The surface this nanobody covers on its target, a NadR/Ttd14 AAA domain-containing protein from Bacteroidota, is made of short stretches of helix and the loops beside them. It mixes hydrophobic side chains with charged groups and exposed backbone.

Target sequence: MCYSNFQTLVIVSSMNRDCKSTRPIRVVLTGVENSGKSTLIKPLAKKLNWPYILELCRENEDVLNGNETFETLLNLHKLNESRVHELRVNTKSMGILCDTGPVVLDFWSKSVFGESIFNYDHEITKIEVDLYLLCSTIEEWEMDPIRVIPDYNTRVQIHRRFRGRLQELNLPFIEVPVMSTSERVEFIEREIKKRFHV

Starting nanobody: EVQLVESGGGLVQPGGSLRLSCAASGRTTSNFLFGWFRQAPGKGRELVASIVGPAGTTYYPDSVEGRFTISRDNAKRMVYLQMNSLRAEDTAVYYCAAGLPPRGFDYYDYWGQGTQVTVSS

This is the structural model for those sequences.
């Protein structure tokens, strides 16, 4: 058995993976709250002593200028998976953290272009992600007179769509509650340790 | 840099219609996210319509669904809000906003100055 605990959560998919495998686990941060690269991923990586990958779209000039095409997103997916593979093979750590994954690209491509870069759900579920961290939206908001983000109700609806998609795909995930960054780091560390004996 | 200028606000009777326009200048692409926000006295700003990407994917909150329609004309660099069946509670300052396309998150980096809509008999 790759995972066990007395808590009620049991992850059944990918039953051929051993808990003591040499393959590092892959944990993906997703949801509305992970738009800031350093807010959670860096403190979490430091606490776990794990390497991390920030999303490649930050290095893509077309994305930064709003010129991405459907093919841009396809290529970002392929490149990201290649970097994840390379990191996974080369690290001595028990796991790796990724900012963004295939679920975000599924939503992004559908939103902007009207169709997903994934033709079938199994193209997403076959991607080896051991746990998705779905960060809950924050009601409290810093006012910026120049920049406006969607109101709380809209952000809650976006969060629900992420959760619904993860559930529909039967992907392993936990919801990360609204709390301080340091509290979130402690919460996630405990949940990872329970699930993966790391 | 993007600049947004709203027009088309005014006084209208309940049940009436208005069409707001937003002229966008500067560096925008067909991938951009545009939104209309409103702010009534004593209330926070709320999104009332958004449109994103060449697919023209739209979103409306329940309060305006079926009454408001966002559209855009990329050739003219215009974004429109058609408001029908207006009610007194639609009285607010309406703002056009724009941002780069989402990576699962919508951010509006650019704002217009706002245009007043007043629904009164």
């Amino acid at each position: 058995m790759c995972y066990s605990n007395f808590q009620t959560l049991v992850i059944v998919s990918s039953m051929n993976r051993d808990c003591k495998s040499t393959r590092p686990i892959r944990v993906v941060l997703t949801g509305v709250e992970n738009s800031g690269k350093s807010t959670l991923i860096k403190p979490l990586a430091k606490k776990l002593n794990w390497p991390y990958i920030l999303e490649l779209c930050r290095e893509n000039e077309d994305v930064l200028n709003g010129n991405e095409t459907f093919e841009t997103l396809l290529n970002l997916h392929k490149l990201n998976e290649s970097r994840v593979h390379e990191l996974r093979v080369n690290t001595k750590s028990m796991g790796i953290l990724c900012d963004t994954g295939p679920v975000v690209l599924d939503f992004w491509s559908k939103s902007v272009f009207g169709e997903s870069i994934f033709n079938y759900d199994h193209e997403i579920t076959k991607i080896e992600v051991d746990l998705y961290l779905l960060c809950s939206t924050i009601e409290e908001w810093e006012m910026d007179p120049i920049r406006v983000i969607p109101d709380y109700n809209t952000r809650v609806q976006i969060h629900r769509r992420f959760r619904g998609r993860l559930q529909e795909l039967n992907l392993p995930f936990i919801e990360v509650p609204v709390m301080s960054t340091s509290e979130r780091v402690e919460f996630i560390e405990r949940e990872i340790k329970k699930r993966f004996h790391v | 840099e993007v600049q947004l200028v709203e027009s088309g606000g005014g006084l209208v009777q309940p049940g009436g219609s208005l069409r707001l326009s937003c002229a966008a200048s500067g560096r925008t692409t067909s991938n951009f996210l545009f939104g209309w926000f409103r702010q009534a006295p004593g209330k926070g700003r709320e999104l009332v319509a958004s449109i994103v990407g060449p697919a023209g994917t739209t979103y409306y909150p329940d309060s305006v669904e079926g009454r408001f329609t966002i559209s855009r004309d990329n050739a003219k660099r215009m974004v429109y809000l058609q408001m029908n069946s207006l009610r007194a509670e639609d009285t607010a300052v309406y703002y056009c906003a724009a941002g780069l396309p989402p990576r699962g998150f919508d951010y509006y980096d650019y704002w217009g100055q706002g245009t007043q809509v007043t629904v009164s008999s």

Residues are numbered sequentially along each chain, not by an antibody scheme. Every structure and binding effect here is computed, and none is measured. Each candidate makes substitutions in the working design, the best binder so far, which at first is the starting nanobody.

Problem: Binder Phe105, in CDR3, has no steady contact with the target. Classify the predicted effect of Phe105 to Ala on affinity: enhancing, neutral, or detrimental?

Solution: Neutral in the prediction. The alanine rests against target Glu33, but the ring it replaces was apparently contributing little in this pose. The working design keeps Phe105.

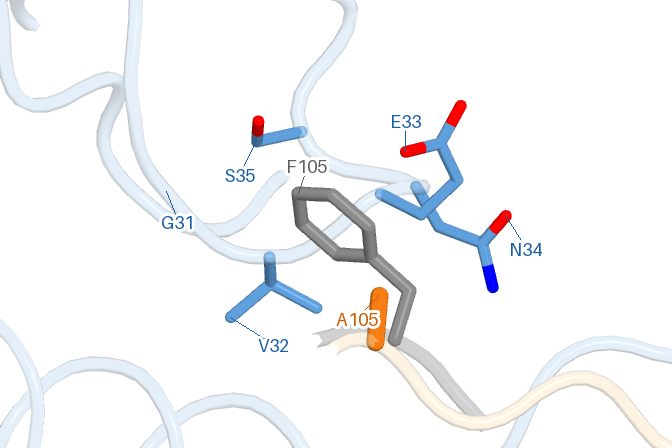
Phe105 to Ala, with the old side chain in gray, the new one in orange, and target residues Gly31 through Ser35 in blue. In every panel, a dashed line is a polar contact in that particular model; the text counts only contacts that most of the models share.

Problem: Binder Arg103, in CDR3, forms a salt bridge with target Glu55 and lies against target Cys57 and Trp108, close to the like charge of target Arg58. Claim: Arg103 to Glu gives a better predicted binder than the working design. Agree or disagree?

Solution: Disagree; it is predicted to bind worse, and no reliable pose emerges. Reversing the charge probably turns the attraction to Glu55 into repulsion, outweighing any benefit near Arg58. Arg103 stays.

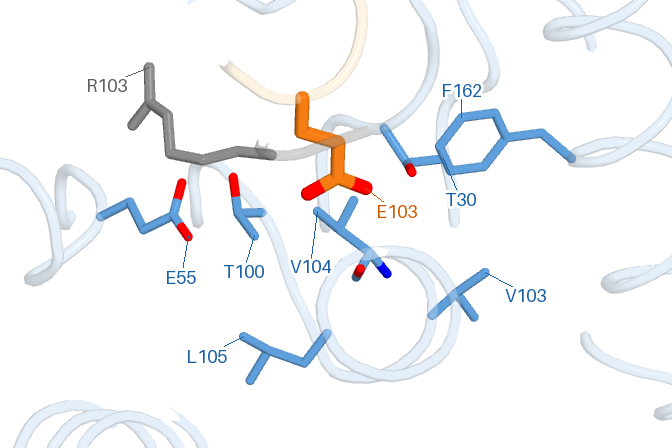
Arg103 to Glu, overlaid on the earlier pose, near target Glu55, Val104 and Phe162.

Problem: Binder Thr29, in CDR1, sits against target Gly66 and hydrogen bonds to its backbone. Evaluate Thr29 to Gln: is the predicted binder better, worse, or equivalent?

Solution: A worse binder by prediction, with an uncertain position on the target. Glutamine can also form hydrogen bonds, but it may be too long and flexible for such a close backbone contact. Thr29 is kept.

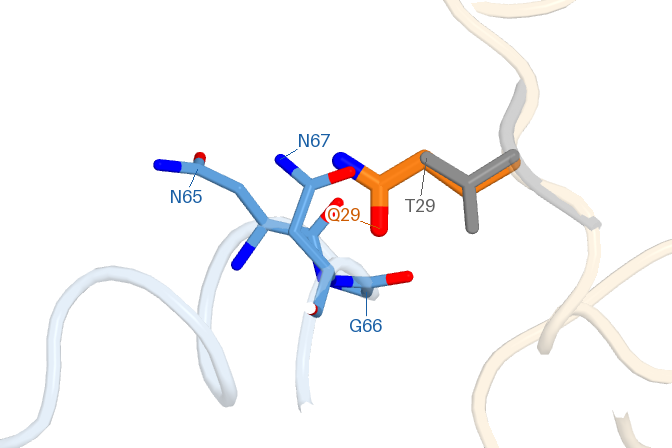
Thr29 to Gln, overlaid on the earlier pose, beside target Asn65, Gly66 and Asn67.

Problem: Binder Ala55, in CDR2, shares a backbone hydrogen bond with target Val112 and touches target Phe113. Binder Leu100, in CDR3, only grazes target Leu64, Asn65 and Gly66. Is Ala55 to Gly with Leu100 to Trp enhancing, neutral, or detrimental for predicted affinity?

Solution: Detrimental, as computed, and the complex cannot be placed with confidence. Glycine may loosen CDR2, or tryptophan may crowd the target loop, but the two effects cannot be separated. Neither substitution is kept.

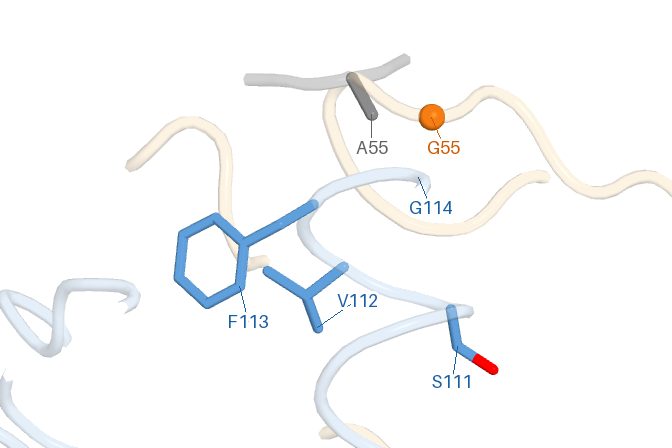
Ala55 to Gly beside target Ser111, Val112, Phe113 and Gly114.

Problem: Binder Val52, in CDR2, rests on target Ser111 in a helix. Claim: the Val52 to Arg candidate is predicted to bind better than the working design. Agree or disagree?

Solution: Disagree; modelled binding is worse, with no dependable pose. A long, charged side chain probably fits poorly where compact valine meets the helix. Val52 remains.

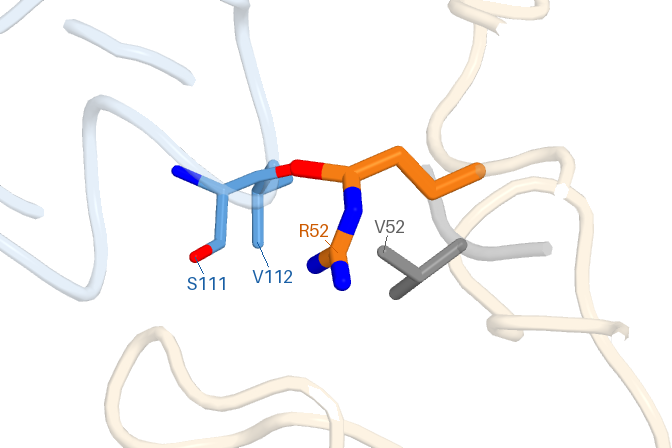
Val52 to Arg next to target Ser111 and Val112.

Problem: Binder Tyr59, in CDR2, lies against target Thr154 and Gln157 and hydrogen bonds to the latter. Evaluate Tyr59 to Gln: better, worse, or equivalent in predicted binding?

Solution: Worse in predicted binding, and the new contacts are uncertain. Glutamine keeps a polar tip but lacks the broad ring, which may be what suits this helix. The candidate is set aside.

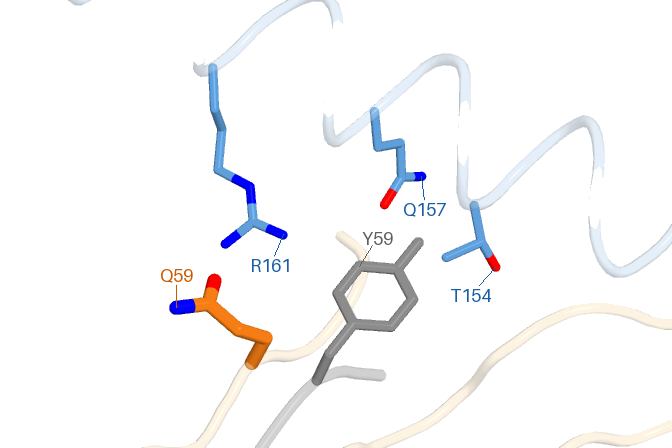
Tyr59 to Gln with target Thr154, Gln157 and Arg161.

Problem: Binder Asn31, in CDR1, hydrogen bonds to the backbone of target Gly66 and Glu68 and to the Glu68 side chain, and also touches target Val112. Binder Ala55 meets target Val112 and Phe113. Classify Asn31 to Leu with Ala55 to His: enhancing, neutral, or detrimental for modelled affinity?

Solution: Detrimental in the model, which settles on no clear arrangement. Leucine cannot make asparagine's side-chain hydrogen bonds, and histidine may be too bulky for alanine's place. Either could be responsible, and both are dropped.

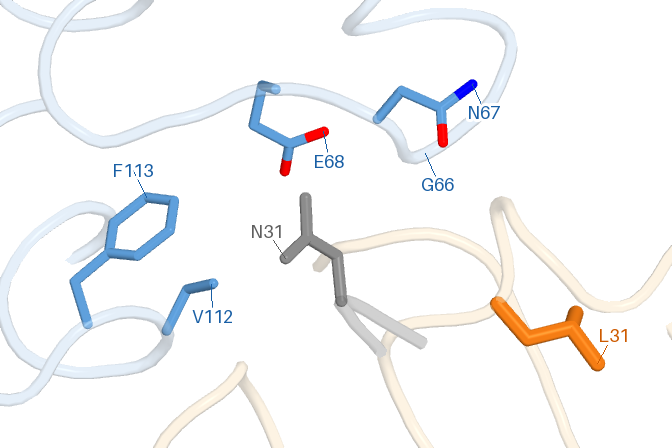
Asn31 to Leu, overlaid on the earlier pose, near target Gly66, Glu68 and Val112.

Problem: Binder Tyr59 still contacts target Thr154 and Gln157. Claim: Tyr59 to Arg improves predicted binding over the working design. Agree or disagree?

Solution: Disagree; it is expected to bind worse, and its pose is unresolved. Nearby target Arg161 could repel the new charge, but loss of the ring would explain the glutamine result as well. Tyrosine stays.

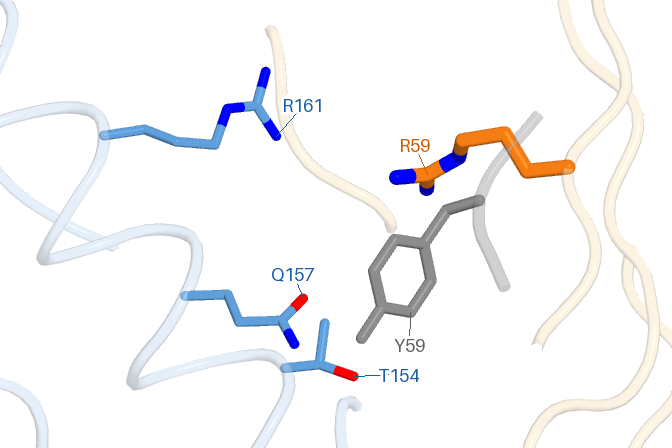
Tyr59 to Arg with target Thr154, Gln157 and Arg161.

Problem: Threonine offers a hydroxyl on a much shorter side chain than binder Tyr59, which reaches target Thr154 and Gln157. Evaluate Tyr59 to Thr: a better, worse, or equivalent predicted binder?

Solution: A worse predicted binder, again without a trustworthy pose. Glutamine, arginine and threonine all fall short, suggesting that polar groups cannot stand in for the ring's shape and reach. Tyr59 is retained.

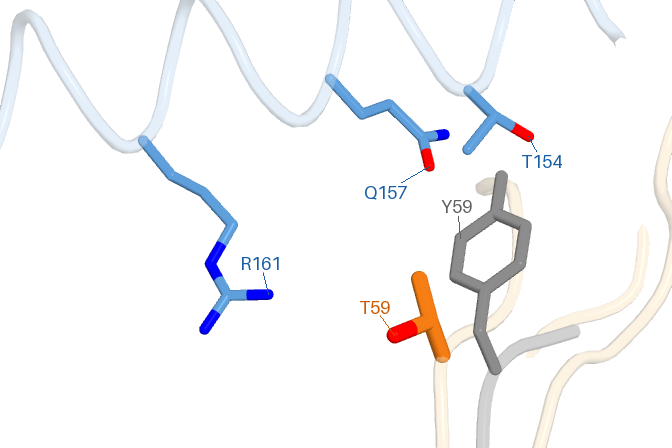
Tyr59 to Thr with target Thr154, Gln157 and Arg161.

Problem: Binder Arg103 pairs with target Glu55 while leaning on target Cys57 and Trp108. Classify the effect of Arg103 to Ile on computed affinity: enhancing, neutral, or detrimental?

Solution: Detrimental by prediction, with no firm placement. Isoleucine is hydrophobic but, like glutamate, lacks arginine's length and positive charge, one or both of which seem to matter in this pose. The working design is unchanged.

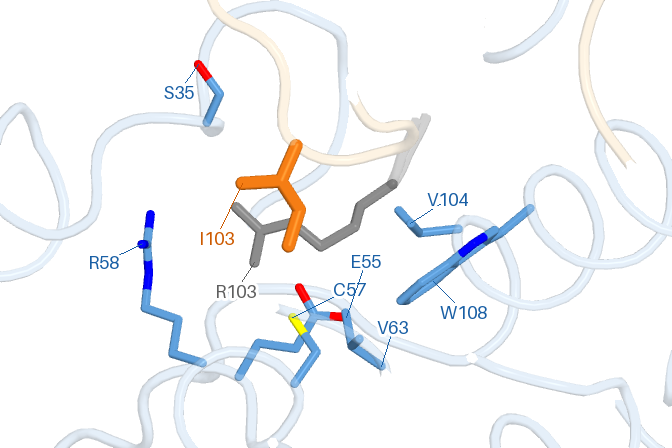
Arg103 to Ile, overlaid on the earlier pose, among target Glu55, Cys57, Arg58 and Trp108.

Problem: Binder Asp106, in CDR3, sits against Pro150 in a target loop. Claim: the Asp106 to Gly candidate is a better predicted binder than the working design. Agree or disagree?

Solution: Agree, it is predicted to bind better and becomes the working design. Glycine only brushes target Ile149 and Pro150, so new contacts do not explain the gain. Removing a negative charge near target Asp151, or giving CDR3 more room, may help.

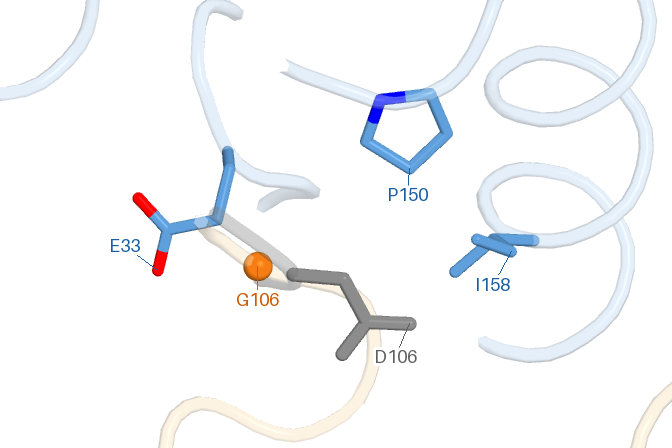
Asp106 to Gly near target Glu33, Pro150 and Ile158.

Problem: Binder Pro102, in CDR3, contacts target Val63, Glu68 and Trp108, and its backbone hydrogen bonds to that tryptophan. Evaluate Pro102 to Phe: better, worse, or equivalent in modelled binding?

Solution: A far better binder in the model, and the new working design. The pose shifts, and the phenylalanine settles against target Cys57, Val63, Leu64 and Trp108. Binder Pro101 now meets target Trp108, while binder Phe105 gains contacts with target Phe107 and Ser111. The gain probably comes from covering a hydrophobic patch with a large ring, together with the closer fit of its CDR3 neighbors.

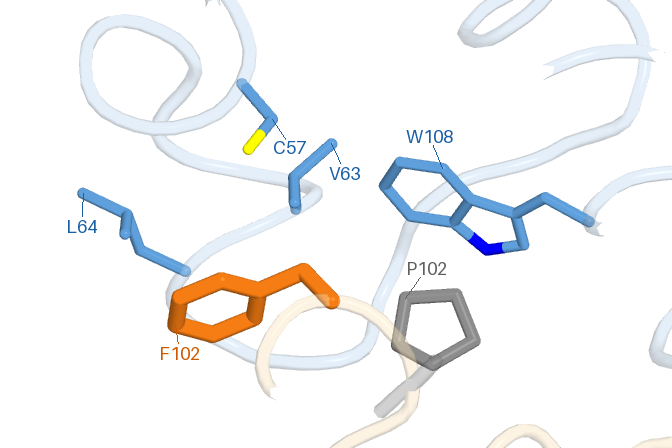
Pro102 to Phe, with the old binder overlaid on the new pose, among target Cys57, Val63, Leu64 and Trp108.

Problem: Binder Pro54, in CDR2, rests on target Val112 and Phe113, and binder Gly104, in CDR3, scarcely reaches target Glu33. Classify Pro54 to Thr with Gly104 to Met: enhancing, neutral, or detrimental for predicted affinity?

Solution: Detrimental, as modelled, despite new contacts. The threonine hydrogen bonds to the backbone of target Val112, the methionine meets target Phe107 and Trp108, and binder Arg27 engages target Asn65. However, binder Thr29 loses its hold on target Gly66, and binder Asn31 loses its bond to the side chain of target Glu68. These CDR1 losses may outweigh the gains, though neither substitution can be singled out. Both are discarded.

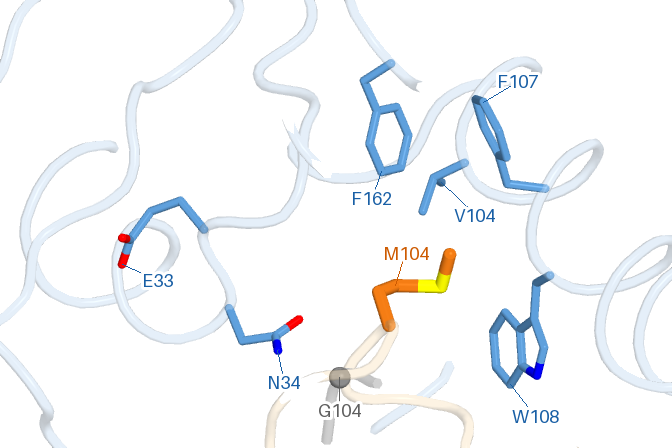
Gly104 to Met near target Glu33, Phe107 and Trp108.

Problem: In CDR3, binder Gly106 now lightly touches target Pro150, Asp151 and Thr154, and binder Tyr107 lies against target Asn34 and Pro150. Claim: Gly106 to Ser with Tyr107 to Glu is predicted to bind better than the working design. Agree or disagree?

Solution: Agree, computed binding is better, and both substitutions are carried forward. The serine fits against target Asp151, Thr154 and Arg155, while the glutamate keeps only the contact with target Asn34. Serine may fill space that glycine leaves open without restoring aspartate's charge at that spot, but the credit belongs to the pair.

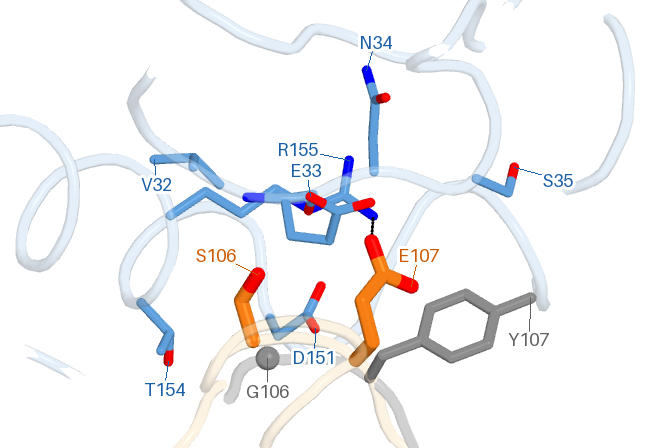
Gly106 to Ser and Tyr107 to Glu near target Asn34, Asp151, Thr154 and Arg155.

Problem: Binder Asn31 holds target Gly66 and Glu68 through hydrogen bonds and touches target Val112. Evaluate Asn31 to Phe: is the expected binder better, worse, or equivalent?

Solution: A far worse binder by prediction, with no credible pose. Phenylalanine, like leucine earlier, offers no side-chain hydrogen bonds, and here the substitution stands alone. The target loop appears to need a small polar partner, so Asn31 stays.

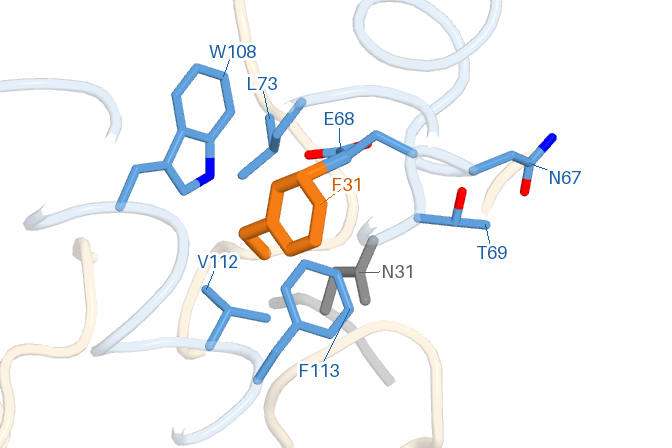
Asn31 to Phe near target Asn67, Glu68, Val112 and Phe113.

Problem: Binder Phe32, in CDR1, makes only glancing contact with target Asn65 and Gly66. Classify the predicted effect of Phe32 to Asp on affinity: enhancing, neutral, or detrimental?

Solution: Strongly detrimental in the prediction, and the binder's placement is uncertain. Such faint contacts do not explain so large a loss. The ring may support the binder's own loops, a job that a small charged residue would do poorly. Phe32 is kept.

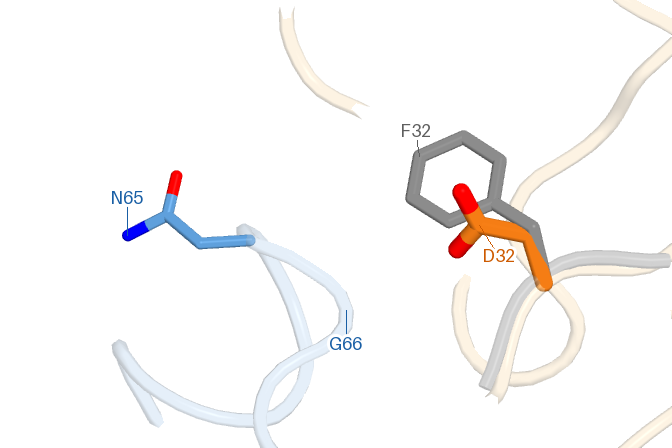
Phe32 to Asp, overlaid on the earlier pose, beside target Asn65 and Gly66.

The best design overall carries Pro102 to Phe, Asp106 to Ser (by way of glycine) and Tyr107 to Glu. It is predicted to bind far better than the starting nanobody, with moderate confidence in the modelled interface.

Final nanobody: EVQLVESGGGLVQPGGSLRLSCAASGRTTSNFLFGWFRQAPGKGRELVASIVGPAGTTYYPDSVEGRFTISRDNAKRMVYLQMNSLRAEDTAVYYCAAGLPFRGFSEYDYWGQGTQVTVSS

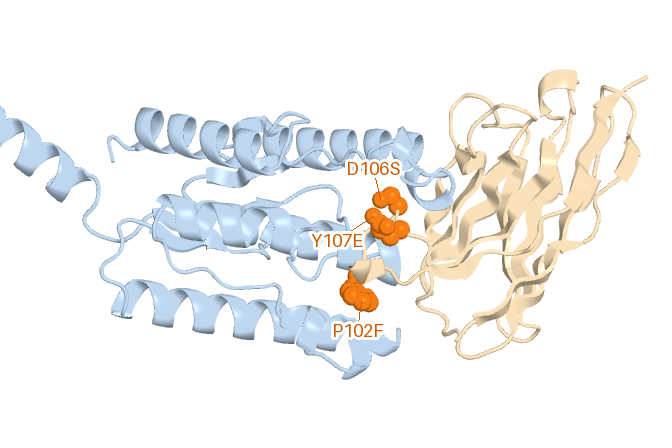
The whole final complex, with the target in pale blue, the binder in pale orange, and side chains that differ from the start as orange spheres.

For this target, the predictions favor aromatic side chains in CDR3 over the hydrophobic helical surface. Binder Phe102 covers target Cys57, Val63, Leu64 and Trp108. Binder Phe105, dispensable in the starting pose, ends up against target Phe107, Trp108, Ser111 and Val112. Binder position 106 does best small and uncharged, with serine favored in combination with Glu107.

Around this core, the predictions favor short polar side chains at binder Thr29 and Asn31 to hydrogen bond with the target loop at Gly66 and Glu68. In CDR2 they favor compact Val52 and the ring of Tyr59. Binder Pro54 and Ala55 also sit closely against the target, though each is varied only alongside another substitution.

The changes to avoid are a hydrophobic residue at binder position 31, a long side chain at 29 or 52, and loss of the ring at 32 or 59. Replacing binder Arg103 is also unfavorable in the starting pose, although it is not among the final design's main contacts. Extra contacts elsewhere appear to be a poor trade when they cost CDR1 its hydrogen bonds.